The target is a helix-turn-helix domain-containing protein from Bacillus.

Target sequence: MMQWKALNEMDLLTLNVLELPLHQQVLIKRTLENTKQVDLGKRLGLTQEQVSAIERGKCRIPVECLAEIIRYLYKDGGSNEK

Starting nanobody, numbered sequentially along the chain: QVQLVESGGGMVQPGGSLRLSCAASGFTVSDDTMSWVRRAPGKGPEWVSTINPGSGTTSYADSVKGRFTISRDNAKNTLYLQMNSLKPEDTALYYCARDETTDDGFTYIHWGQGTQVTVSS

Predicted complex (target, then binder):
Amino acid sequence: MMQWKALNEMDLLTLNVLELPLHQQVLIKRTLENTKQVDLGKRLGLTQEQVSAIERGKCRIPVECLAEIIRYLYKDGGSNEK
Amino acid sequence: QVQLVESGGGMVQPGGSLRLSCAASGFTVSDDTMSWVRRAPGKGPEWVSTINPGSGTTSYADSVKGRFTISRDNAKNTLYLQMNSLKPEDTALYYCARDETTDDGFTYIHWGQGTQVTVSS
């Protein structure tokens, strides 16, 4: 669950998801896809606990995971994506 | 001040080639994970290619593997995407993307403005 910060010039509906920190983009995409943290962890080489900590902003994303996170976040702009 | 300026897009026939450039300032391009991400009309962002910092290990989306090459020229602080054997489905706005980890430990993507590639017969 995201903590909202009020911005005078924006609300949530106008927020550009692509400008969010990566850990928040991961949380949003995983949640919208109904992917379990353990399954995302298998893809990234991380445990469920590490994925949870990253998504909550409690741990840094390991540098070696960045390429796969970008691939995960933006995998195929196919017909099923909005 | 960090800036990413893409160039080299244009109109080309199927089978043609283009080389995209992303001139970077305010940081050293070899220090960060750099990617090309494209957005076709009516679709979300699609990852194309990434080059890792330091050693420069590269990776590619299956749809472009063997046709596109990501590279960088550290002397010019510039990222490139060489695109060969272009297809109509490669038509998109191509963005240079930098993974920046700030002092607070969070990583953000800094996006350029994009350069349009149109492949049509």

All structures here, and all outcomes judged from their interfaces, are computed rather than measured.

Variant 1 makes p.Thr50Asp, p.Gly105Gln, p.Thr107Tyr and p.Ile109Thr in the starting nanobody, the initial reference. It is predicted to bind far more weakly. In the reference, binder Ile109 rests against target Leu22, Ile70 and Tyr74, a hydrophobic patch that smaller, polar threonine may suit poorly. The variant cannot be placed reliably, so its new contacts are unknown.

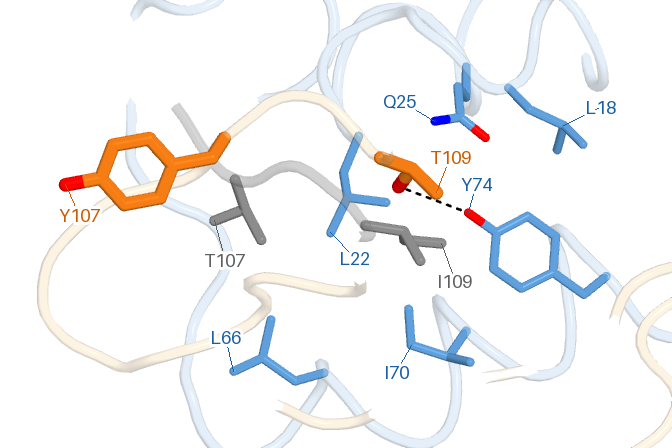
Mutations p.Ile109Thr and p.Thr107Tyr near target Leu22, Ile70 and Tyr74, with old side chains gray, new ones orange and target residues blue. The close-ups each come from a single predicted structure, whose polar contacts are dashed; the text counts only contacts that most of the models share.

Variant 2, with p.Ser35Ala, p.Thr50Val, p.Gly105Glu and p.Ile109Trp, is expected to be a much weaker binder. No dependable binding mode emerges. Tryptophan keeps binder position 109, in CDR3, hydrophobic but may be too bulky, although the other mutations could equally be responsible.

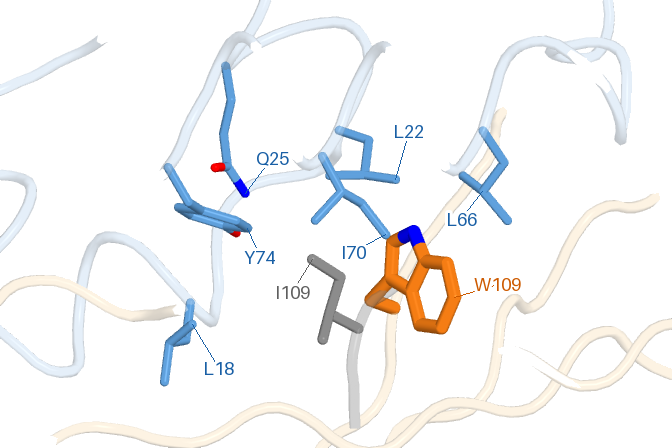
Mutation p.Ile109Trp with target Leu22, Ile70 and Tyr74.

Variant 3 pairs p.Asp99Phe with p.Asp104Ser and is predicted to bind more weakly. Binder Phe99 keeps the aspartate's contact with target Ile70 and adds target Leu22, while position 104 stays disengaged. However, binder Thr50 loses target Ala67 and binder Tyr108 loses target Leu20, suggesting that accommodating the ring costs packing elsewhere.

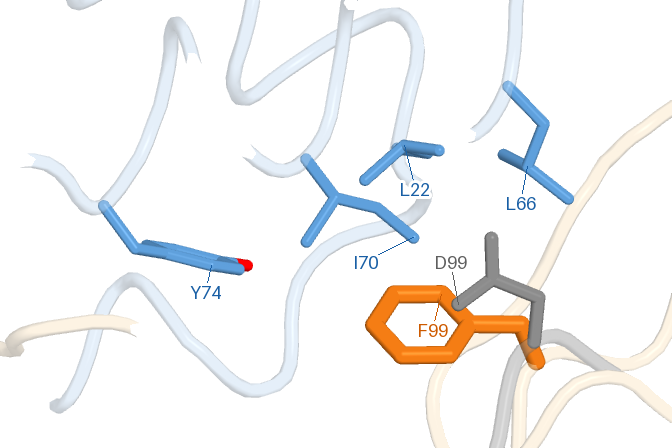
Mutation p.Asp99Phe with target Leu22 and Ile70.

With p.Asn52Gln and p.Phe106Asp, variant 4 is expected to be a far weaker binder. Its placement is uncertain. In the reference, CDR2 Asn52 only grazes target Ala67, whereas CDR3 Phe106 lies against target His23 and Gly57. Exchanging that ring for a short carboxylate is the likelier problem.

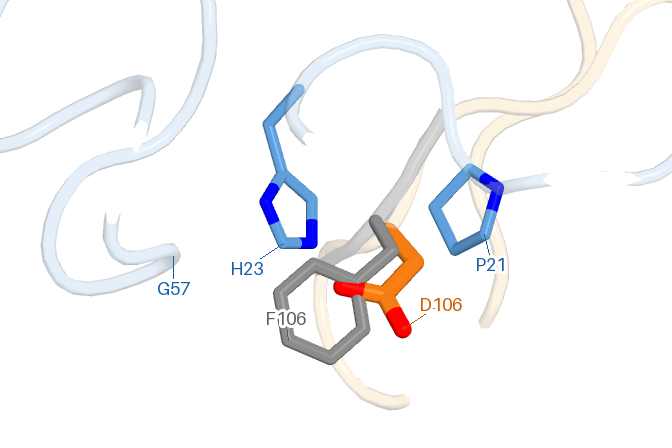
Mutation p.Phe106Asp with target Pro21, His23 and Gly57.

Variant 5 combines p.Thr50Phe, p.Asp99Val, p.Phe106Tyr and p.Thr107Met. It is predicted to bind much more weakly, with no convincing complex. Binder Thr107 ordinarily sits against target Leu22, their backbones hydrogen-bonded. Branched threonine may support that extended backbone better than methionine, but four simultaneous mutations obscure the cause.

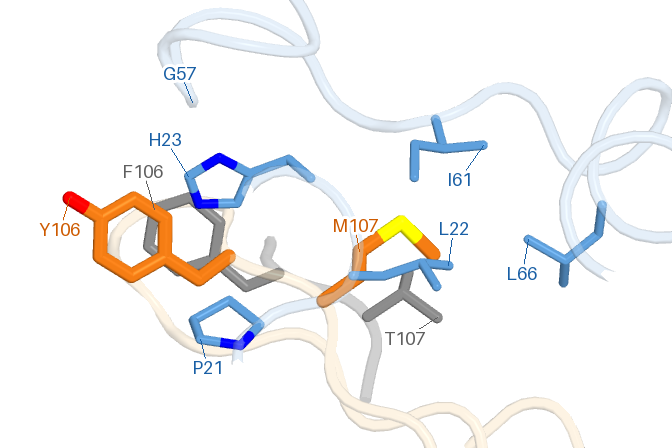
Mutations p.Thr107Met and p.Phe106Tyr with target Leu22, His23 and Gly57.

Variant 6 carries p.Thr50Leu, p.Thr101Gly, p.Asp103Pro and p.Gly105Glu, and a far weaker binder is expected. In the reference, CDR2 Thr50 meets target Ala67, and the other three residues skim target Arg60. Glycine and proline could reshape CDR3, though the model is too uncertain to show it.

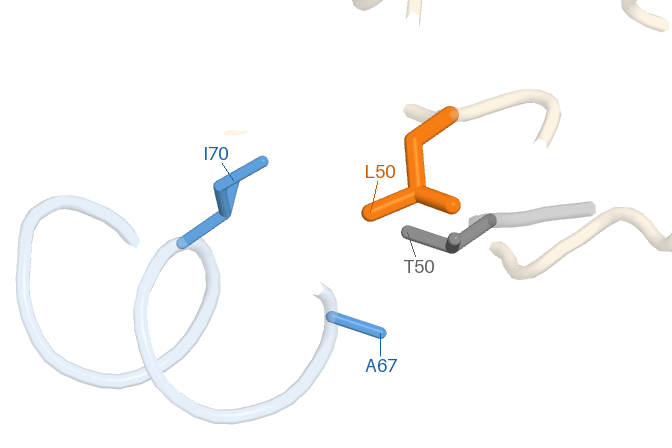
Mutation p.Thr50Leu with target Ala67 and Ile70.

Variant 7 introduces p.Thr33Leu, p.Thr101Asp, p.Tyr108Val and p.Ile109Lys. It is predicted to bind far more weakly and finds no settled orientation. Both binder threonines are peripheral in the reference, but its Tyr108 covers target Leu20 and Pro21. Valine offers less surface there, and lysine at 109 would bring a charge to nonpolar surroundings.

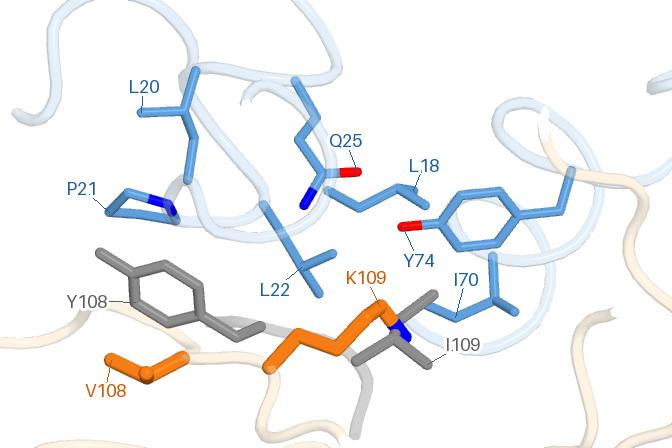
Mutations p.Ile109Lys and p.Tyr108Val with target Leu20, Pro21, Leu22 and Ile70.

In variant 8, p.Gly105Trp and p.Thr107Val are expected to give a much weaker binder. The new contacts are unresolved. Valine preserves threonine's shape beside target Leu22, though not its hydroxyl. Replacing glycine with a large indole near target Arg60 seems the more disruptive change.

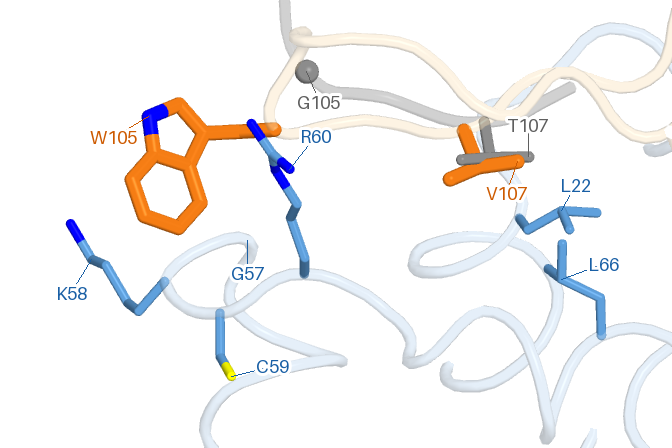
Mutations p.Thr107Val and p.Gly105Trp with target Leu22, Gly57 and Arg60.

Variant 9, bearing p.Ser35Thr and p.Gly105Lys, is predicted to bind much more weakly. Binder Ser35 and Gly105 only brush target Ile70 and Arg60, respectively, in the reference. Lysine might repel that arginine or strain the loop, but no trustworthy structure is available to check.

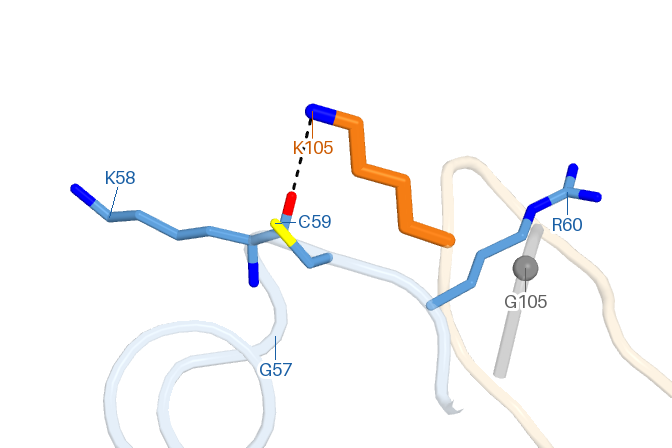
Mutation p.Gly105Lys with target Lys58 and Arg60.

Variant 10 makes p.Thr50Ser and p.Gly105Ile. The expectation is a far weaker binder, with no clear placement. Serine removes a methyl group near target Ala67, and branched isoleucine may forbid a CDR3 backbone shape that glycine allows.

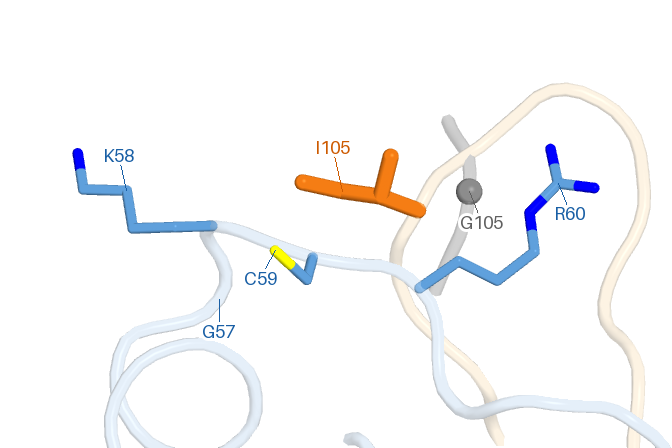
Mutation p.Gly105Ile with target Gly57 through Arg60.

Variant 11 brings together p.Ser35Gly, p.Gly105Leu, p.Phe106Tyr and p.Ile109Leu, and is predicted to bind far more weakly. Its interface is undefined. Leucine may fit target Leu22, Ile70 and Tyr74 differently from isoleucine, but the bulk added at binder position 105 is also suspect.

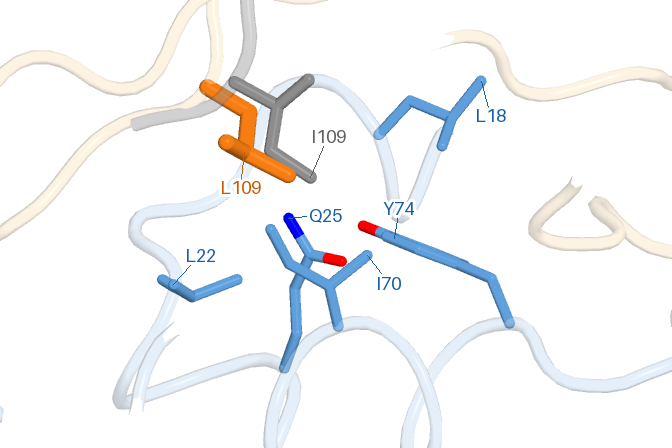
Mutation p.Ile109Leu with target Leu22, Ile70 and Tyr74.

Variant 12 makes p.Ser35Arg and p.Gly105Asn, and is expected to be a stronger binder. In CDR1, the longer Arg35 turns a glancing contact with target Ile70 into packing, while binder Asn105 leans on target Arg60 and hydrogen-bonds to it. The nanobody shifts, its Thr50 leaving target Ala67 and its Asp99 leaving target Ile70. Either mutation could supply the gain, and both enter the new reference.

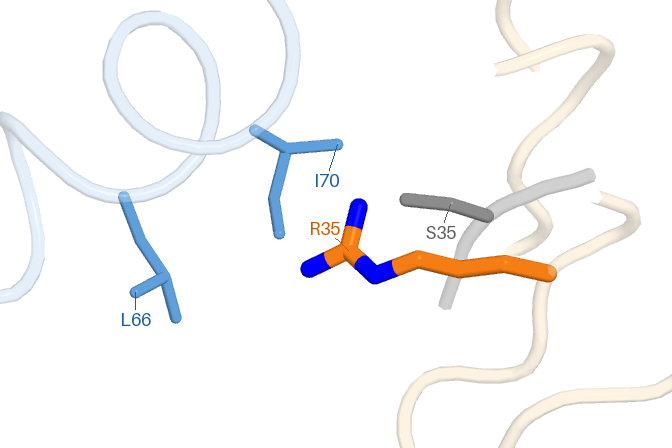
Mutation p.Ser35Arg with target Leu66 and Ile70.

Variant 13 adds p.Ser59Thr and p.Tyr108Leu. It is predicted to bind much more weakly than the new reference and cannot be positioned with confidence. Binder Ser59 has no consistent target contact, so losing the flat aromatic face against target Leu20 and Pro21 probably matters more.

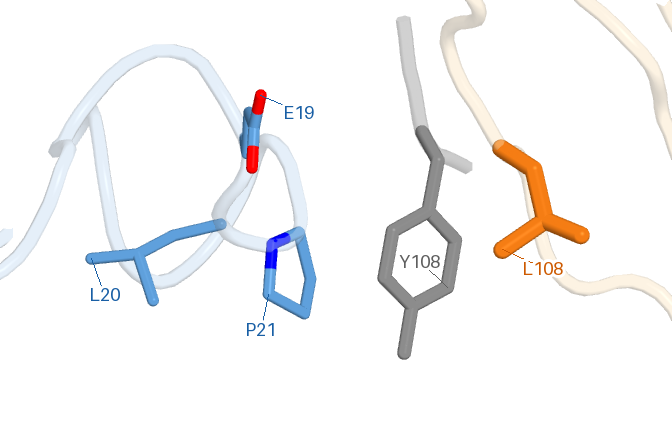
Mutation p.Tyr108Leu, overlaid on the reference pose, with target Leu20 and Pro21.

With p.Arg35Lys, p.Phe106Tyr, p.Thr107Ser and p.Tyr108Gly, variant 14 is expected to be a far weaker binder. No reliable complex results. All four sites touch the target in the reference, and trimming binder positions 107 and 108 plausibly removes much of the grip on target Leu20 through Leu22.

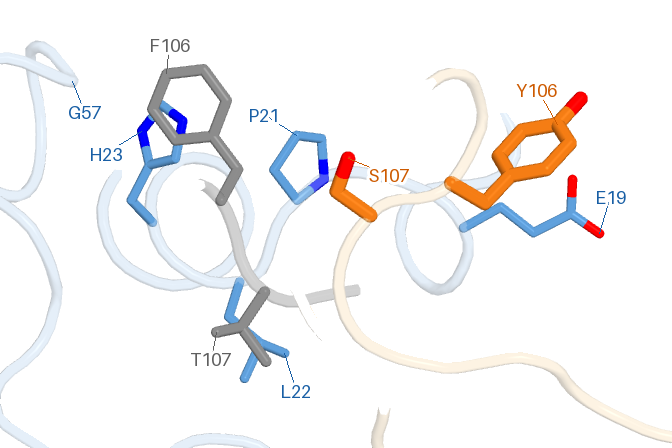
Mutations p.Phe106Tyr and p.Thr107Ser, overlaid on the reference pose, with target Leu22, His23 and Gly57.

Variant 15 combines p.Asn52Glu, p.Glu100Ile, p.Asn105Gly and p.Phe106Tyr. It is predicted to bind more tightly. Binder Tyr106 retains the ring contacts with target His23 and Gly57 and gains a hydrogen bond to the Gly57 backbone, presumably through its hydroxyl. Restoring binder Gly105 gives up the bond to target Arg60, and binder positions 52 and 100 make no lasting contact before or after. Tyrosine is a plausible contributor, but it is not isolated and does not rescue variants 5, 11 or 14. This variant becomes the reference, keeping Arg35.

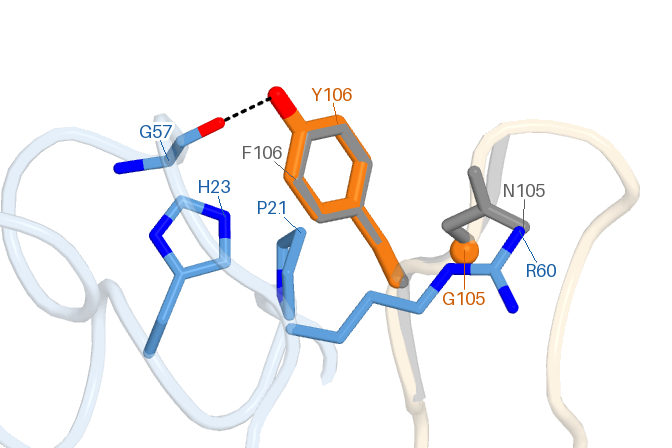
Mutations p.Phe106Tyr and p.Asn105Gly with target His23, Gly57 and Arg60.

For variant 16, p.Asp103Trp and p.Tyr108Val, a much weaker binder is expected. Its binding mode is unclear. Binder Asp103 hardly reaches target Arg60 in the reference, so suspicion again falls on removing the ring from target Leu20 and Pro21, though tryptophan may also disturb the loop.

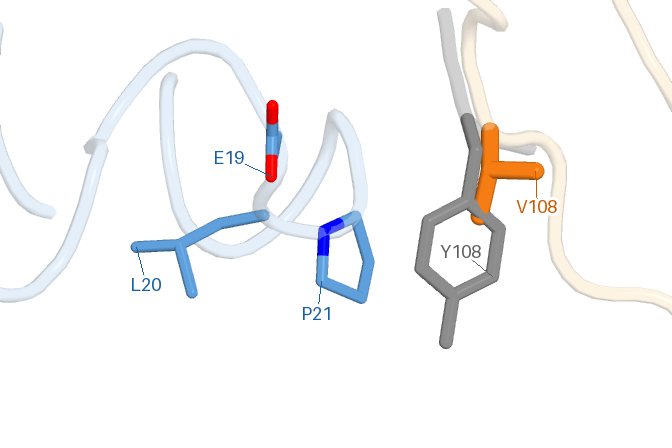
Mutation p.Tyr108Val, overlaid on the reference pose, with target Leu20 and Pro21.

Variant 17 pairs p.Gly105Trp with p.Tyr108Lys and is predicted to bind far more weakly. It has no credible placement. Tryptophan may crowd the loop near target Arg60, while flexible, charged lysine seems a poor substitute for tyrosine against target Leu20 and Pro21.

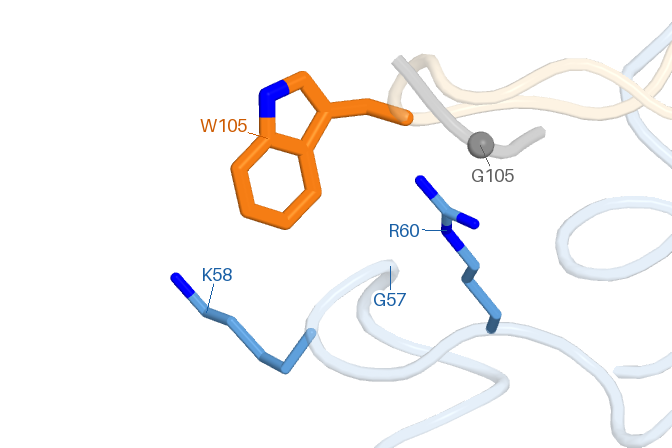
Mutation p.Gly105Trp, overlaid on the reference pose, with target Gly57, Lys58 and Arg60.

In variant 18, p.Tyr106Leu and p.Tyr108Val are expected to yield a far weaker binder. The geometry is uncertain, but both CDR3 rings that meet the target are gone. The aliphatic replacements probably cover less surface, and leucine's side chain cannot hydrogen-bond to target Gly57.

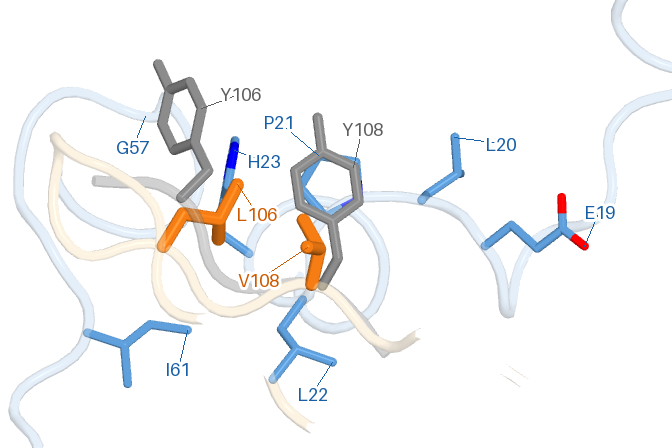
Mutations p.Tyr106Leu and p.Tyr108Val, overlaid on the reference pose, with target Leu20, Pro21, His23 and Gly57.

Variant 19 carries p.Arg35Tyr and p.Ile109Leu, and is predicted to bind much more weakly. Binder Tyr35 keeps target Ile70 and adds Ala67, while binder position 109 trades target Leu22 for Ile70 and Tyr74. Binder Val37 now meets target Tyr74, and binder Tyr106 gains target Pro21 but loses its hydrogen bond to Gly57. The extra packing apparently cannot repay those losses.

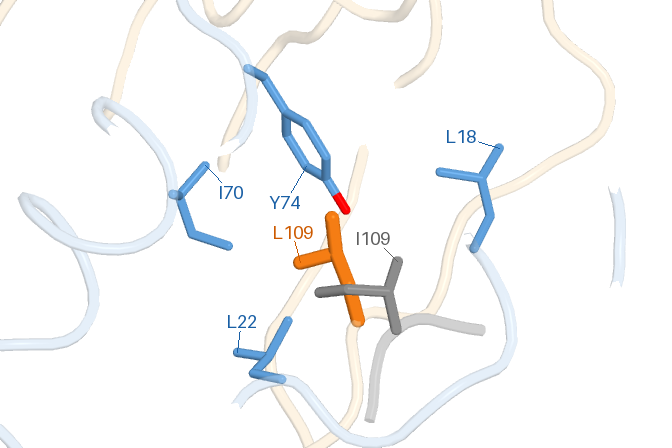
Mutation p.Ile109Leu with target Leu18, Leu22, Ile70 and Tyr74.

The best design is variant 15, which differs from the start by p.Ser35Arg, p.Asn52Glu, p.Glu100Ile and p.Phe106Tyr. It is predicted to bind far more tightly than the starting nanobody, with moderate confidence in the modelled interface.

Final sequence: QVQLVESGGGMVQPGGSLRLSCAASGFTVSDDTMRWVRRAPGKGPEWVSTIEPGSGTTSYADSVKGRFTISRDNAKNTLYLQMNSLKPEDTALYYCARDITTDDGYTYIHWGQGTQVTVSS

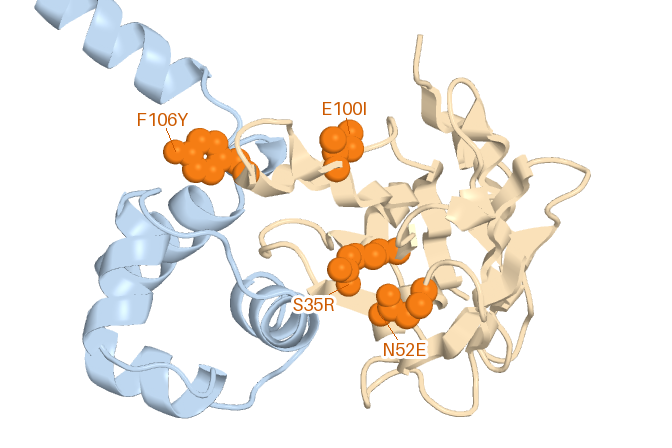
The whole final complex, with the target pale blue, the binder pale orange and side chains that differ from the start as orange spheres.

Against this target, the predictions favor a largely aromatic and hydrophobic surface secured by hydrogen bonds to the target backbone. In CDR3, that means tyrosine at 106 for target His23 and Gly57, threonine at 107 pairing backbones with target Leu22, tyrosine at 108 over target Leu20 and Pro21, and isoleucine at 109 against target Leu22. In CDR1, they favor arginine at 35, reaching target Ile70. The binder's framework supplies the rest, with Pro45 and Trp111 on target Leu18 and Tyr74, and Trp47 on target Ile70, Arg71 and Tyr74. Both tryptophans also hydrogen-bond to the target backbone, though no variant tests these three positions.

The predictions disfavor designs that remove the rings at binder positions 106 or 108, replace Thr50, Thr107 or Ile109, or put bulky or charged residues at 105, where only glycine and asparagine appear in improved designs. Because every variant changes several residues, each of these preferences remains an inference.